# Recognition of a proline-bearing loop on KefF by a minibinder

A proline sits between a tyrosine and an aspartate in a surface loop of the bacterial target, the glutathione-regulated potassium-efflux system oxidoreductase KefF. Its ring offers a small nonpolar surface among acidic and aromatic neighbors. The binder is a 64-residue miniprotein.

Target sequence: MVLVIYAHPYPNRSRANRALLGAASQVDGIEVRSLYDLYPDFNIDMEAEQQALVRATAVVWQHPMYWYSVPGLLKHWFDKVLLRGWAYGPGGRALEGKRCLWVTTTGGDPQAFRPEGMHAHPFESFVPPVEQTARFCHMTWEPPLVLHDAHHLPDAEMAHVIDDYRARLRALCAPESRAAGATAEVARG

Starting binder sequence: QSSDKENHLLVLIVPRDDSVSVVFLKGGKRKVKKLPASDPNLAARILKKAAEIGGNVTIRLVHL

The two are predicted to dock like this:
Amino acid sequence: MVLVIYAHPYPNRSRANRALLGAASQVDGIEVRSLYDLYPDFNIDMEAEQQALVRATAVVWQHPMYWYSVPGLLKHWFDKVLLRGWAYGPGGRALEGKRCLWVTTTGGDPQAFRPEGMHAHPFESFVPPVEQTARFCHMTWEPPLVLHDAHHLPDAEMAHVIDDYRARLRALCAPESRAAGATAEVARG
Amino acid sequence: QSSDKENHLLVLIVPRDDSVSVVFLKGGKRKVKKLPASDPNLAARILKKAAEIGGNVTIRLVHL
């Protein structure tokens, strides 16, 4: 079972995030937990969240990019749920081996993510904090799905991204594929 | 004296764009309802739920 942790403060403002959630609803074996719907008062039920994580073989963190990072309630979720002795530290192996997929949207041109652009840094510079959060909790980091300029994406390109997300989710729900055994040989063949 | 926490119902009204989330807190128990902001019976639904739960009611509009 794949657990989607969805964190959008204003979900009706985002065509892209709604479409991505719509794709997730079409895949069997997906559980969606919308944090801003569950916890509008930021009062996270740590036990319920940890129980949902235990049931999952893969975790998806899906959110718009806020201040080059996660929205506040998702950051609060990290602080309240990923506890020492449970997610990390001595005996903290509850998430070990679970696959982690980061799905995030930006509101602007990908070329703004370079030294001469508005954001001054390549987008890859903003990945390590989220990636290391997953790795520190002993999860396997999947290649992220990042959707730039979500408001202006043409319908055909949006449909392609939605198809890709659905395929990624189905792969996470399936038993381990033979992809690891098809590494360099498939790439050459 | 009776426990004032046990008899107090706190109702938090949390507006979002097209919806309102309502959190009902009494005696350590928590319920959340999500209602359309356009619901013509919004106030009546909140008051009816509060009356069903009972207690001395405090209602707050919360911006988070």
């Amino acid at each position: 079972m794949v657990l989607v942790i969805y964190a959008h403060p204003y979900p009706n403002r985002s065509r892209a995030n709604r479409a991505l959630l719509g794709a997730a609803s079409q895949v069997d074996g997906i559980e969606v937990r919308s944090l801003y719907d569950l916890y509008p008062d930021f009062n996270i039920d740590m036990e319920a969240e940890q129980q949902a994580l235990v049931r999952a073989t893969a975790v998806v963190w899906q959110h718009p990019m806020y201040w080059y990072s996660v929205p506040g309630l998702l950051k609060h979720w990290f602080d309240k749920v990923l506890l020492r002795g449970w997610a990390y530290g001595p005996g903290g192996r509850a998430l070990e081996g679970k696959r982690c997929l980061w799905v995030t949207t930006t509101g602007g041109d990908p070329q703004a993510f370079r030294p001469e652009g508005m954001h001054a840094h390549p987008f890859e510079s903003f990945v390590p904090p989220v990636e290391q959060t997953a790795r520190f909790c002993h999860m396997t980091w999947e290649p992220p799905l990042v959707l730039h300029d979500a408001h202006h994406l043409p319908d055909a390109e949006m449909a392609h991204v939605i198809d890709d997300y659905r395929a990624r989710l189905r792969a996470l729900c399936a038993p381990e594929s033979r992809a690891a055994g098809a590494t360099a040989e498939v790439a050459r063949g | 004296q009776s426990s004032d926490k046990e008899n107090h119902l706190l109702v938090l009204i949390v507006p979002r764009d097209d919806s309102v989330s309502v959190v009902f807190l009494k005696g350590g128990k928590r319920k959340v309802k999500k209602l359309p902001a356009s619901d013509p019976n919004l106030a009546a639904r909140i008051l009816k739920k509060a009356a069903e739960i009972g207690g001395n009611v405090t209602i707050r509009l919360v911006h988070l």

All structures and binding outcomes here are computational estimates, and none has been measured.

Initially, the binder's strands lay Val14, Ser21, Val23 and Val32 against that proline, the target's Pro40. Binder Arg16 and Lys34 form salt bridges with target Asp37, and binder Arg30 with target Asp41. Binder Asp17 and Asp18 meet a second target segment, Tyr10 to Arg13. Each mutant is made from, and compared with, the parent sequence, meaning the best design so far.

## 1. Positions 12, 30 and 32

Carrying leucine 12 to arginine, arginine 30 to leucine and valine 32 to leucine, the modelled complex appears less stable than the parent's. No reliable binding mode emerges. In the parent, Arg30 pairs with target Asp41 and hydrogen-bonds to the backbone of target Leu38. A leucine side chain can do neither, though the other mutations may also contribute.

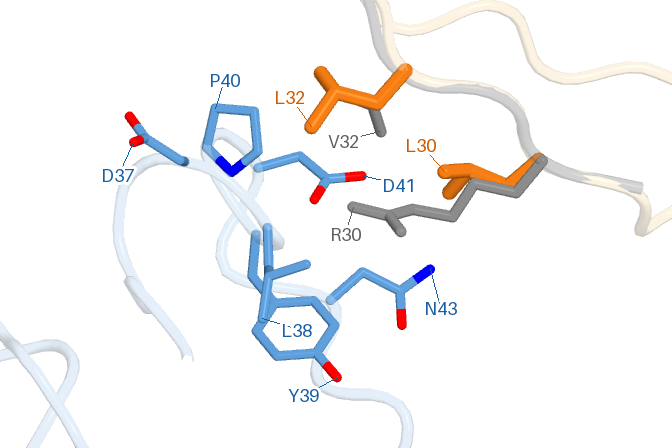
Arginine 30 to leucine and valine 32 to leucine near target Pro40 and Asp41, with old side chains gray, new ones orange and target residues blue. Each close-up shows one of several predicted models, with close polar atoms joined by dashes; the text goes by what most predictions agree on, which may be fewer bonds.

## 2. Positions 16, 30 and 32

With arginine 16 to lysine, arginine 30 to glutamine and valine 32 to alanine, predicted binding goes down. The mutant cannot be placed with confidence. Lysine keeps the charge facing target Asp37 but offers fewer hydrogen bonds, glutamine cannot form a salt bridge with Asp41, and alanine has less surface for Pro40. Any of these could matter.

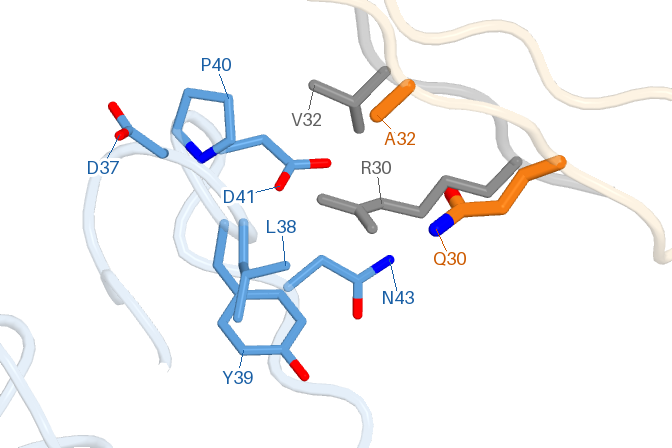
Arginine 30 to glutamine and valine 32 to alanine near target Leu38, Pro40 and Asp41.

## 3. Position 14

The valine 14 to asparagine form is predicted to grip the target about as tightly as the parent. On this first-strand position, valine rests on target Pro40, whereas asparagine hydrogen-bonds to the backbone of Pro9 and lies against Tyr10. Binder Leu12 takes up packing on Pro40 and Asp41, while binder Arg16 trades target Tyr36 and Asp37 for a hydrogen bond to Tyr10. Gains and losses seem to cancel, and the parent is retained.

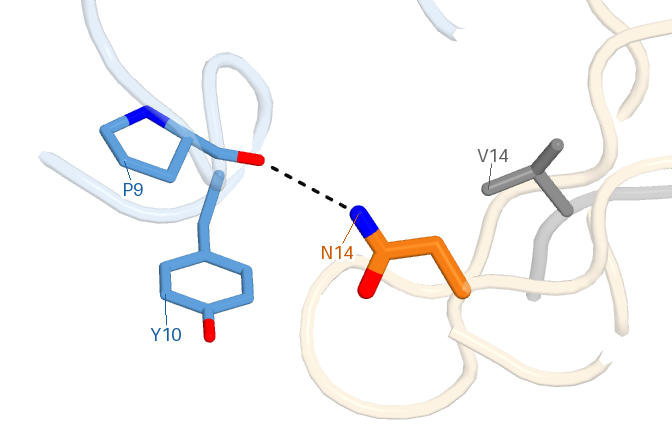
Valine 14 to asparagine beside target Pro9 and Tyr10.

## 4. Positions 30, 34 and 64

The mutant combining arginine 30 to glutamine, lysine 34 to glutamate and leucine 64 to isoleucine is a worse predicted binder than the parent. Its position on the target is uncertain. The third strand gives up the positive charges that paired with target Asp41 and Asp37, and Glu34 may repel the latter. Isoleucine also reshapes the terminal side chain that lay against target Asp41 and Phe42.

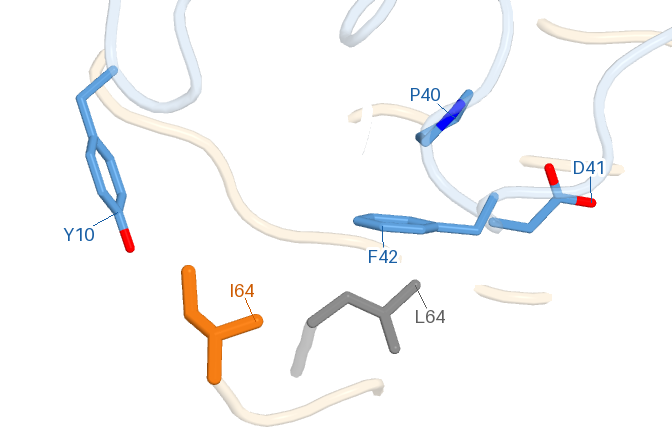
Leucine 64 to isoleucine near target Pro40, Asp41 and Phe42.

## 5. Positions 12, 17 and 30

Given leucine 12 to tyrosine, aspartate 17 to glutamate and arginine 30 to histidine, the binder is expected to bind less strongly. No dependable complex is found. Histidine is shorter than arginine and mostly neutral, so it is probably a poor partner for target Asp41. The mutant also lengthens the acid that paired with target Arg13 and adds bulk at position 12.

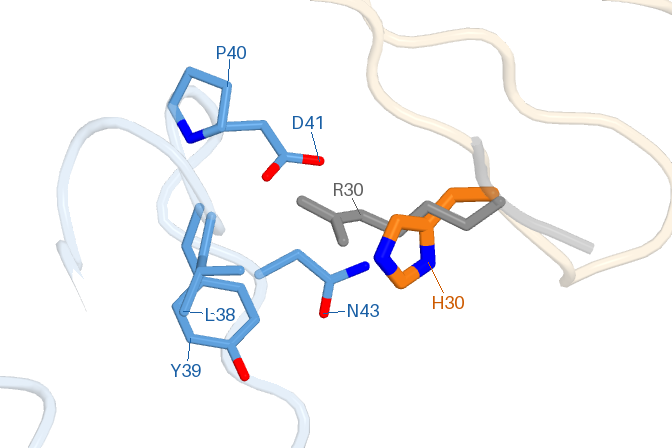
Arginine 30 to histidine near target Leu38 and Asp41.

## 6. Positions 23, 30 and 32

With valine 23 to methionine, arginine 30 to asparagine and valine 32 to tryptophan, the computed complex appears less stable. Its geometry is unresolved, but enlarging two valines that touch target Pro40 may crowd the ring. Every mutant lacking Arg30 has fared worse, which suggests that its salt bridge matters, although none changes it alone.

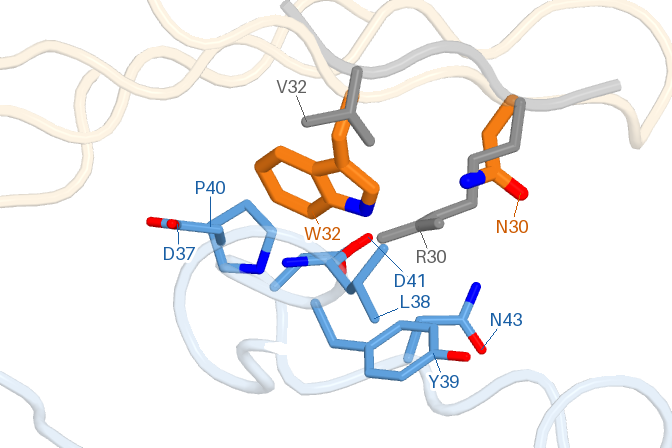
Arginine 30 to asparagine and valine 32 to tryptophan near target Pro40 and Asp41.

## 7. Position 64

On mutating leucine 64 to tyrosine, predicted binding goes up sharply. The binder's terminal leucine touched only target Asp41 and Phe42. Tyrosine packs against Pro9, Tyr10, Tyr36, Pro40 and Phe42, and hydrogen-bonds to the backbone of Pro40. An aromatic ring with a polar tip seems well suited to this cluster of rings, joining both target segments through one residue. This mutant becomes the parent sequence.

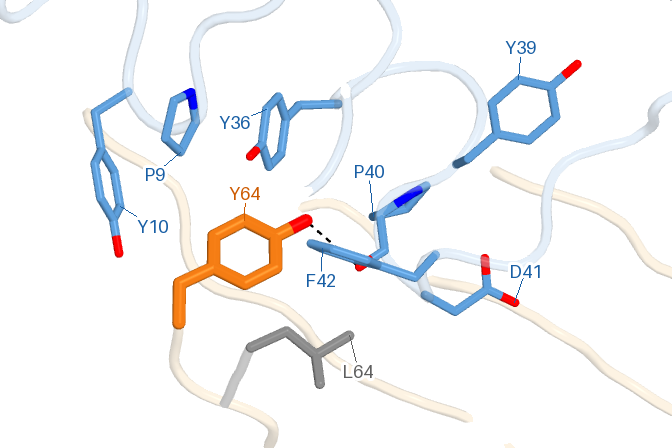
Leucine 64 to tyrosine among target Pro9, Tyr10, Tyr36, Pro40 and Phe42.

## 8. Positions 1, 43 and 51

The form with glutamine 1 to histidine, alanine 43 to proline and alanine 51 to lysine grips about as tightly as the parent in the model. These positions, at the binder's amino terminus and in its helix, make no lasting target contact before or after. The mutations are not kept.

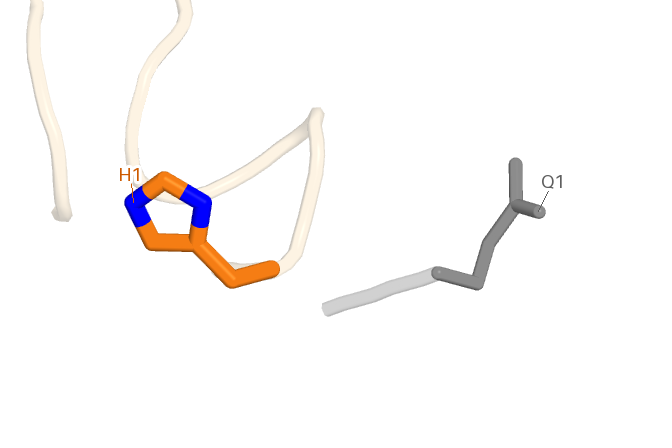
Glutamine 1 to histidine, with no target residue close enough to draw.

## 9. Position 16

The arginine 16 to alanine mutant is predicted to be a far worse binder than the parent. No convincing pose remains. From its loop, Arg16 hydrogen-bonds to the backbones of target His8, Pro9 and Tyr36, packs against Tyr36 and pairs with Asp37. A methyl group cannot replace that network, and this single mutation shows how much this parent depends on the arginine.

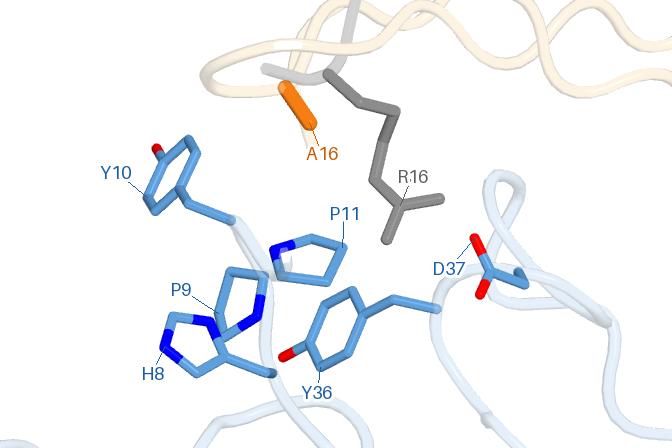
Arginine 16 to alanine near target His8, Pro9, Tyr36 and Asp37.

## 10. Positions 14, 45 and 63

With valine 14 to asparagine, arginine 45 to phenylalanine and histidine 63 to asparagine, the binder is expected to bind more strongly. Asn14 again leaves target Pro40 for Tyr10 and the Pro9 backbone. Asn63 hydrogen-bonds to Tyr10, where histidine had no stable contact, and Phe45 in the helix stays clear of the target. Binder Leu10 and Leu12 gain packing on target Asp41, and Leu12 on Pro40, while Arg16 loses its bonds to the target backbone.

Asn14 alone was neutral in an earlier parent, so the gain cannot be assigned to one mutation. All three are carried forward.

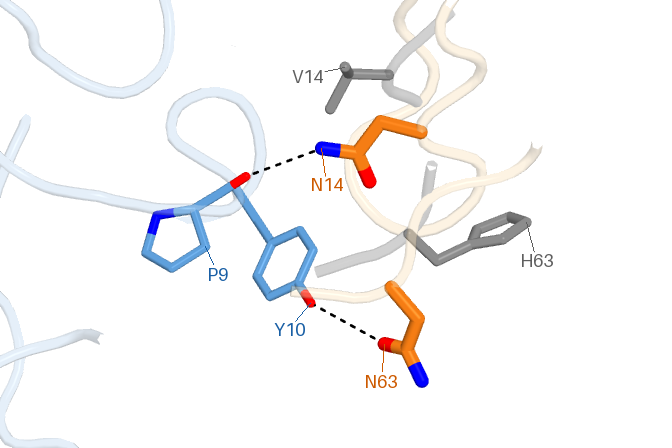
Valine 14 to asparagine and histidine 63 to asparagine beside target Pro9 and Tyr10.

## 11. Positions 15, 27 and 38

Carrying proline 15 to glutamate, glycine 27 to aspartate and serine 38 to aspartate, the modelled complex appears about as stable as the parent's. Neither the old nor the new loop residues engage the target consistently. The hydrogen bond from binder Asn63 to target Tyr10 disappears, suggesting that it is dispensable. The parent stands.

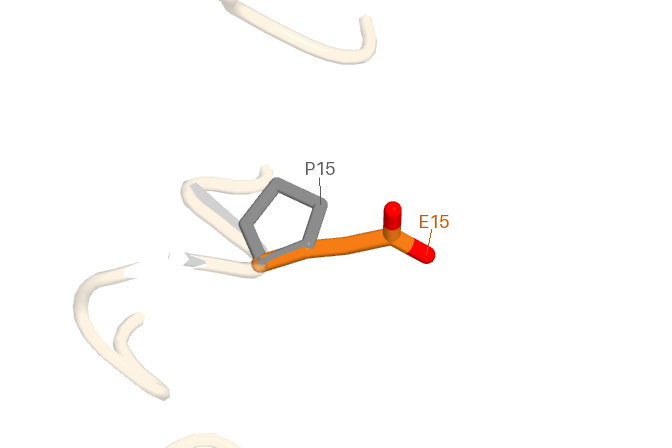
Proline 15 to glutamate, with no target residue close enough to draw.

## 12. Positions 1, 16 and 63

With glutamine 1 to methionine, arginine 16 to tyrosine and asparagine 63 to aspartate, predicted binding drops steeply. Tyr16 still lies against target Tyr10 but lacks the arginine's hydrogen bond to it. Asp63 preserves its own bond to Tyr10, and Met1 makes no steady contact. So small a change in contacts hardly explains the drop, though added net negative charge near an acidic patch may contribute.

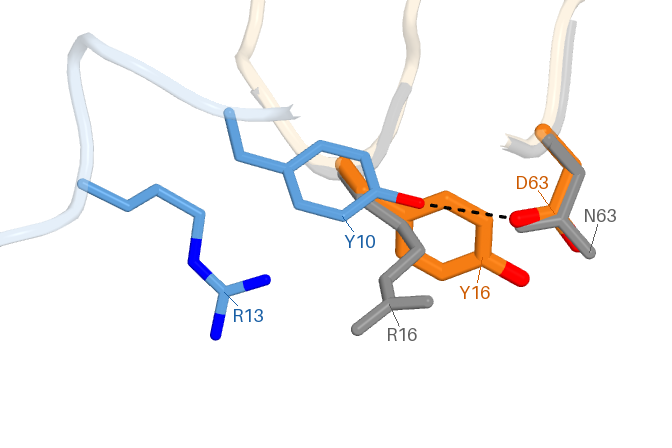
Arginine 16 to tyrosine and asparagine 63 to aspartate near target Tyr10 and Arg13.

## 13. Positions 16, 51 and 53

The form with arginine 16 to glutamine, alanine 51 to lysine and isoleucine 53 to valine is predicted to grip less tightly. Gln16 packs on target Tyr10 without hydrogen-bonding to it, and its backbone bonds to target Arg13. Both helix positions remain out of contact. Position 16 is the likeliest cause, since every mutant replacing this arginine fares worse.

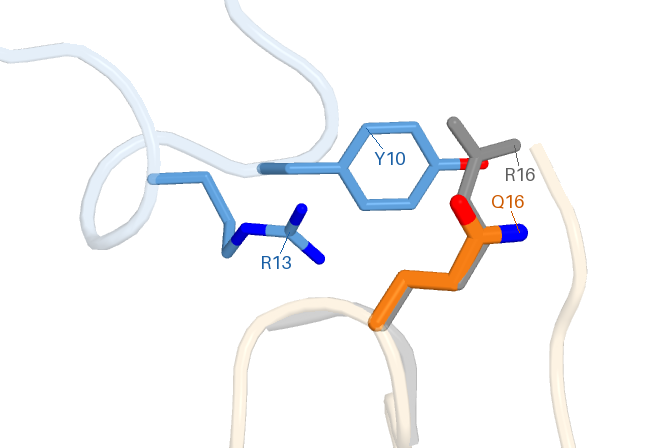
Arginine 16 to glutamine near target Tyr10 and Arg13.

## 14. Positions 17, 34 and 64

The mutant with aspartate 17 to phenylalanine, lysine 34 to arginine and tyrosine 64 to glutamate is a much poorer predicted binder. The model finds no trustworthy arrangement. In the parent, Asp17 fits against target Tyr10, Pro11 and Asn12, hydrogen-bonding to the last. Phenylalanine removes that polar side chain, while Glu64 substitutes a charge for the ring within the target's cluster. Arg34, which preserves the charge facing Asp37, seems the mildest change.

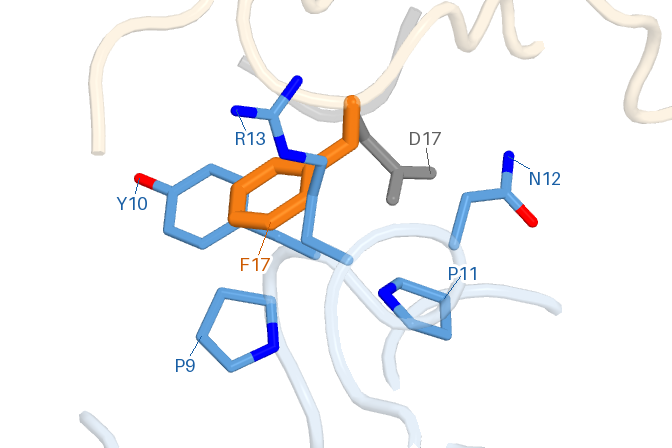
Aspartate 17 to phenylalanine near target Tyr10, Pro11, Asn12 and Arg13.

## 15. Positions 12, 34 and 64

Given leucine 12 to methionine, lysine 34 to methionine and tyrosine 64 to tryptophan, the binder is expected to bind far less strongly. Its placement is unreliable. Tryptophan is aromatic, but it is bulkier and lacks tyrosine's hydroxyl. Met34 also forfeits the salt bridge to target Asp37, and Met12 alters a side chain resting on Pro40, so the causes cannot be separated.

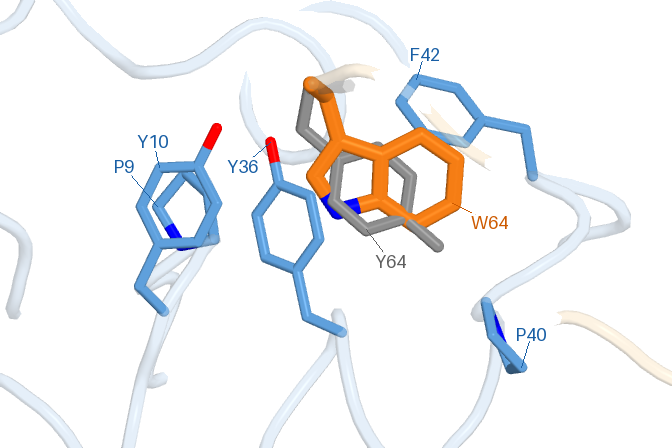
Tyrosine 64 to tryptophan among target Pro9, Tyr10, Tyr36, Pro40 and Phe42.

## 16. Positions 21, 32 and 64

Carrying serine 21 to methionine, valine 32 to phenylalanine and tyrosine 64 to isoleucine, the computed complex appears much less stable. No well-defined pose results. Two small residues touching target Pro40 grow and may crowd it, while isoleucine, like the original leucine, lacks tyrosine's ring and hydroxyl.

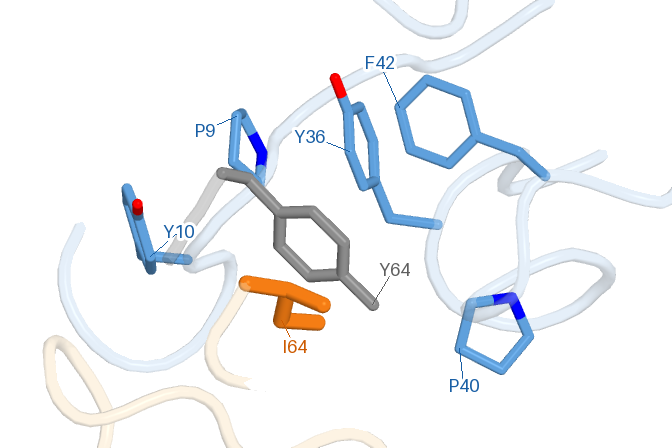
Tyrosine 64 to isoleucine near target Tyr10, Tyr36, Pro40 and Phe42.

## 17. Positions 19, 22 and 61

With serine 19 to threonine, valine 22 to isoleucine and leucine 61 to glutamate, predicted binding goes up. Thr19 only grazes target Asn12, as serine did, and the other two strand positions make no persistent contact. Binder Arg16 and Asn63 even lose their hydrogen bonds to target Tyr10, and Asp17 loses one to Asn12. The contacts do not explain the gain. This mutant becomes the parent sequence.

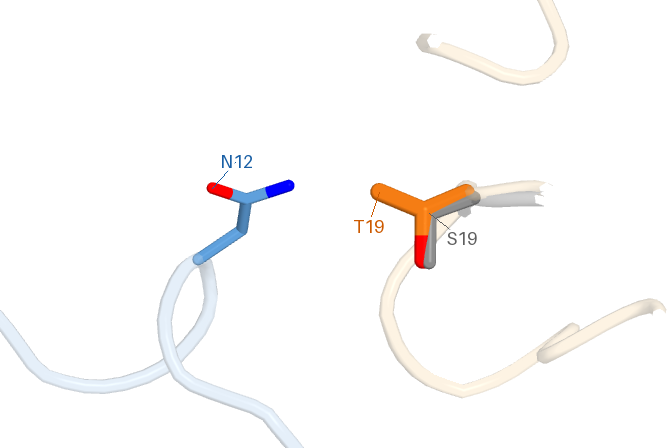
Serine 19 to threonine beside target Asn12.

## 18. Positions 24, 33 and 60

The form with phenylalanine 24 to histidine, lysine 33 to tyrosine and arginine 60 to lysine is predicted to grip less tightly. None of these strand positions holds a target contact in either design. An effect on the binder's own sheet is possible, but the interface offers no explanation.

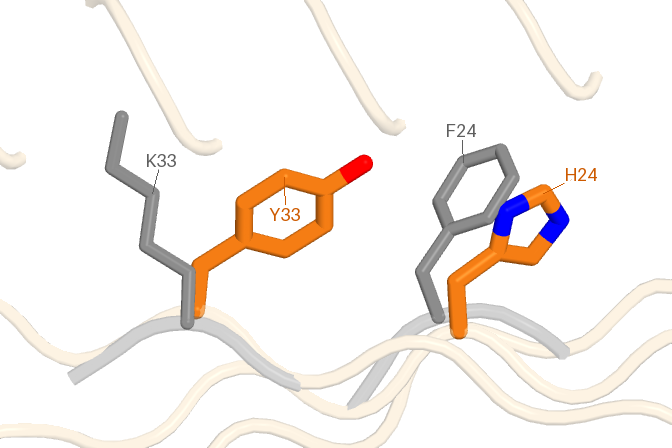
Phenylalanine 24 to histidine and lysine 33 to tyrosine, with no target residue close enough to draw.

## What the target asks of a binder

The best design is mutant 17, which is predicted to bind far better than the starting binder and has a confidently modelled interface.

Final binder sequence: QSSDKENHLLVLINPRDDTVSIVFLKGGKRKVKKLPASDPNLAAFILKKAAEIGGNVTIREVNY

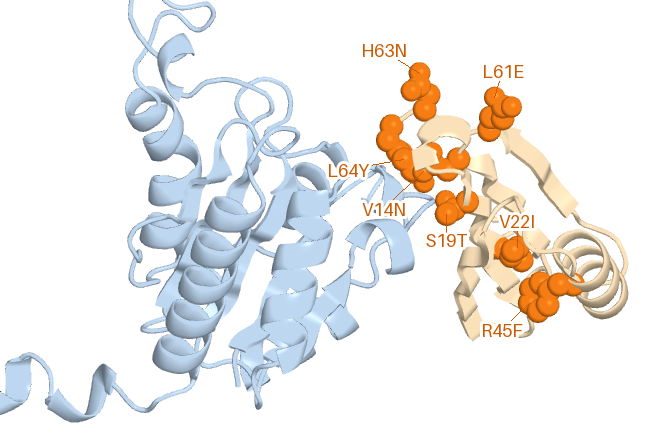
The whole final complex, with the target pale blue, the binder pale orange and side chains that differ from the start as orange spheres.

The predictions favor tyrosine at binder position 64, reaching among target Pro9, Tyr10, Tyr36, Pro40 and Phe42. They also favor arginine at position 16, although its partners shift and it ends up against target Tyr10 and Arg13. These two preferences rest on single mutations.

The rest is inferred mainly from combined mutations and the final contacts. Binder Arg30 and Lys34 supply positive charges for target Asp41 and Asp37. Modest side chains, binder Leu12, Ser21 and Val32, surround target Pro40. Short polar ones, binder Asn14 and Asp17, hydrogen-bond along the target segment from Pro9 to Asn12.

The predictions argue against replacing Tyr64 or Arg16, removing the charges facing the target's aspartates, or adding bulk around its Pro40. Positions outside the interface also call for care, since changing them can move predicted binding either way.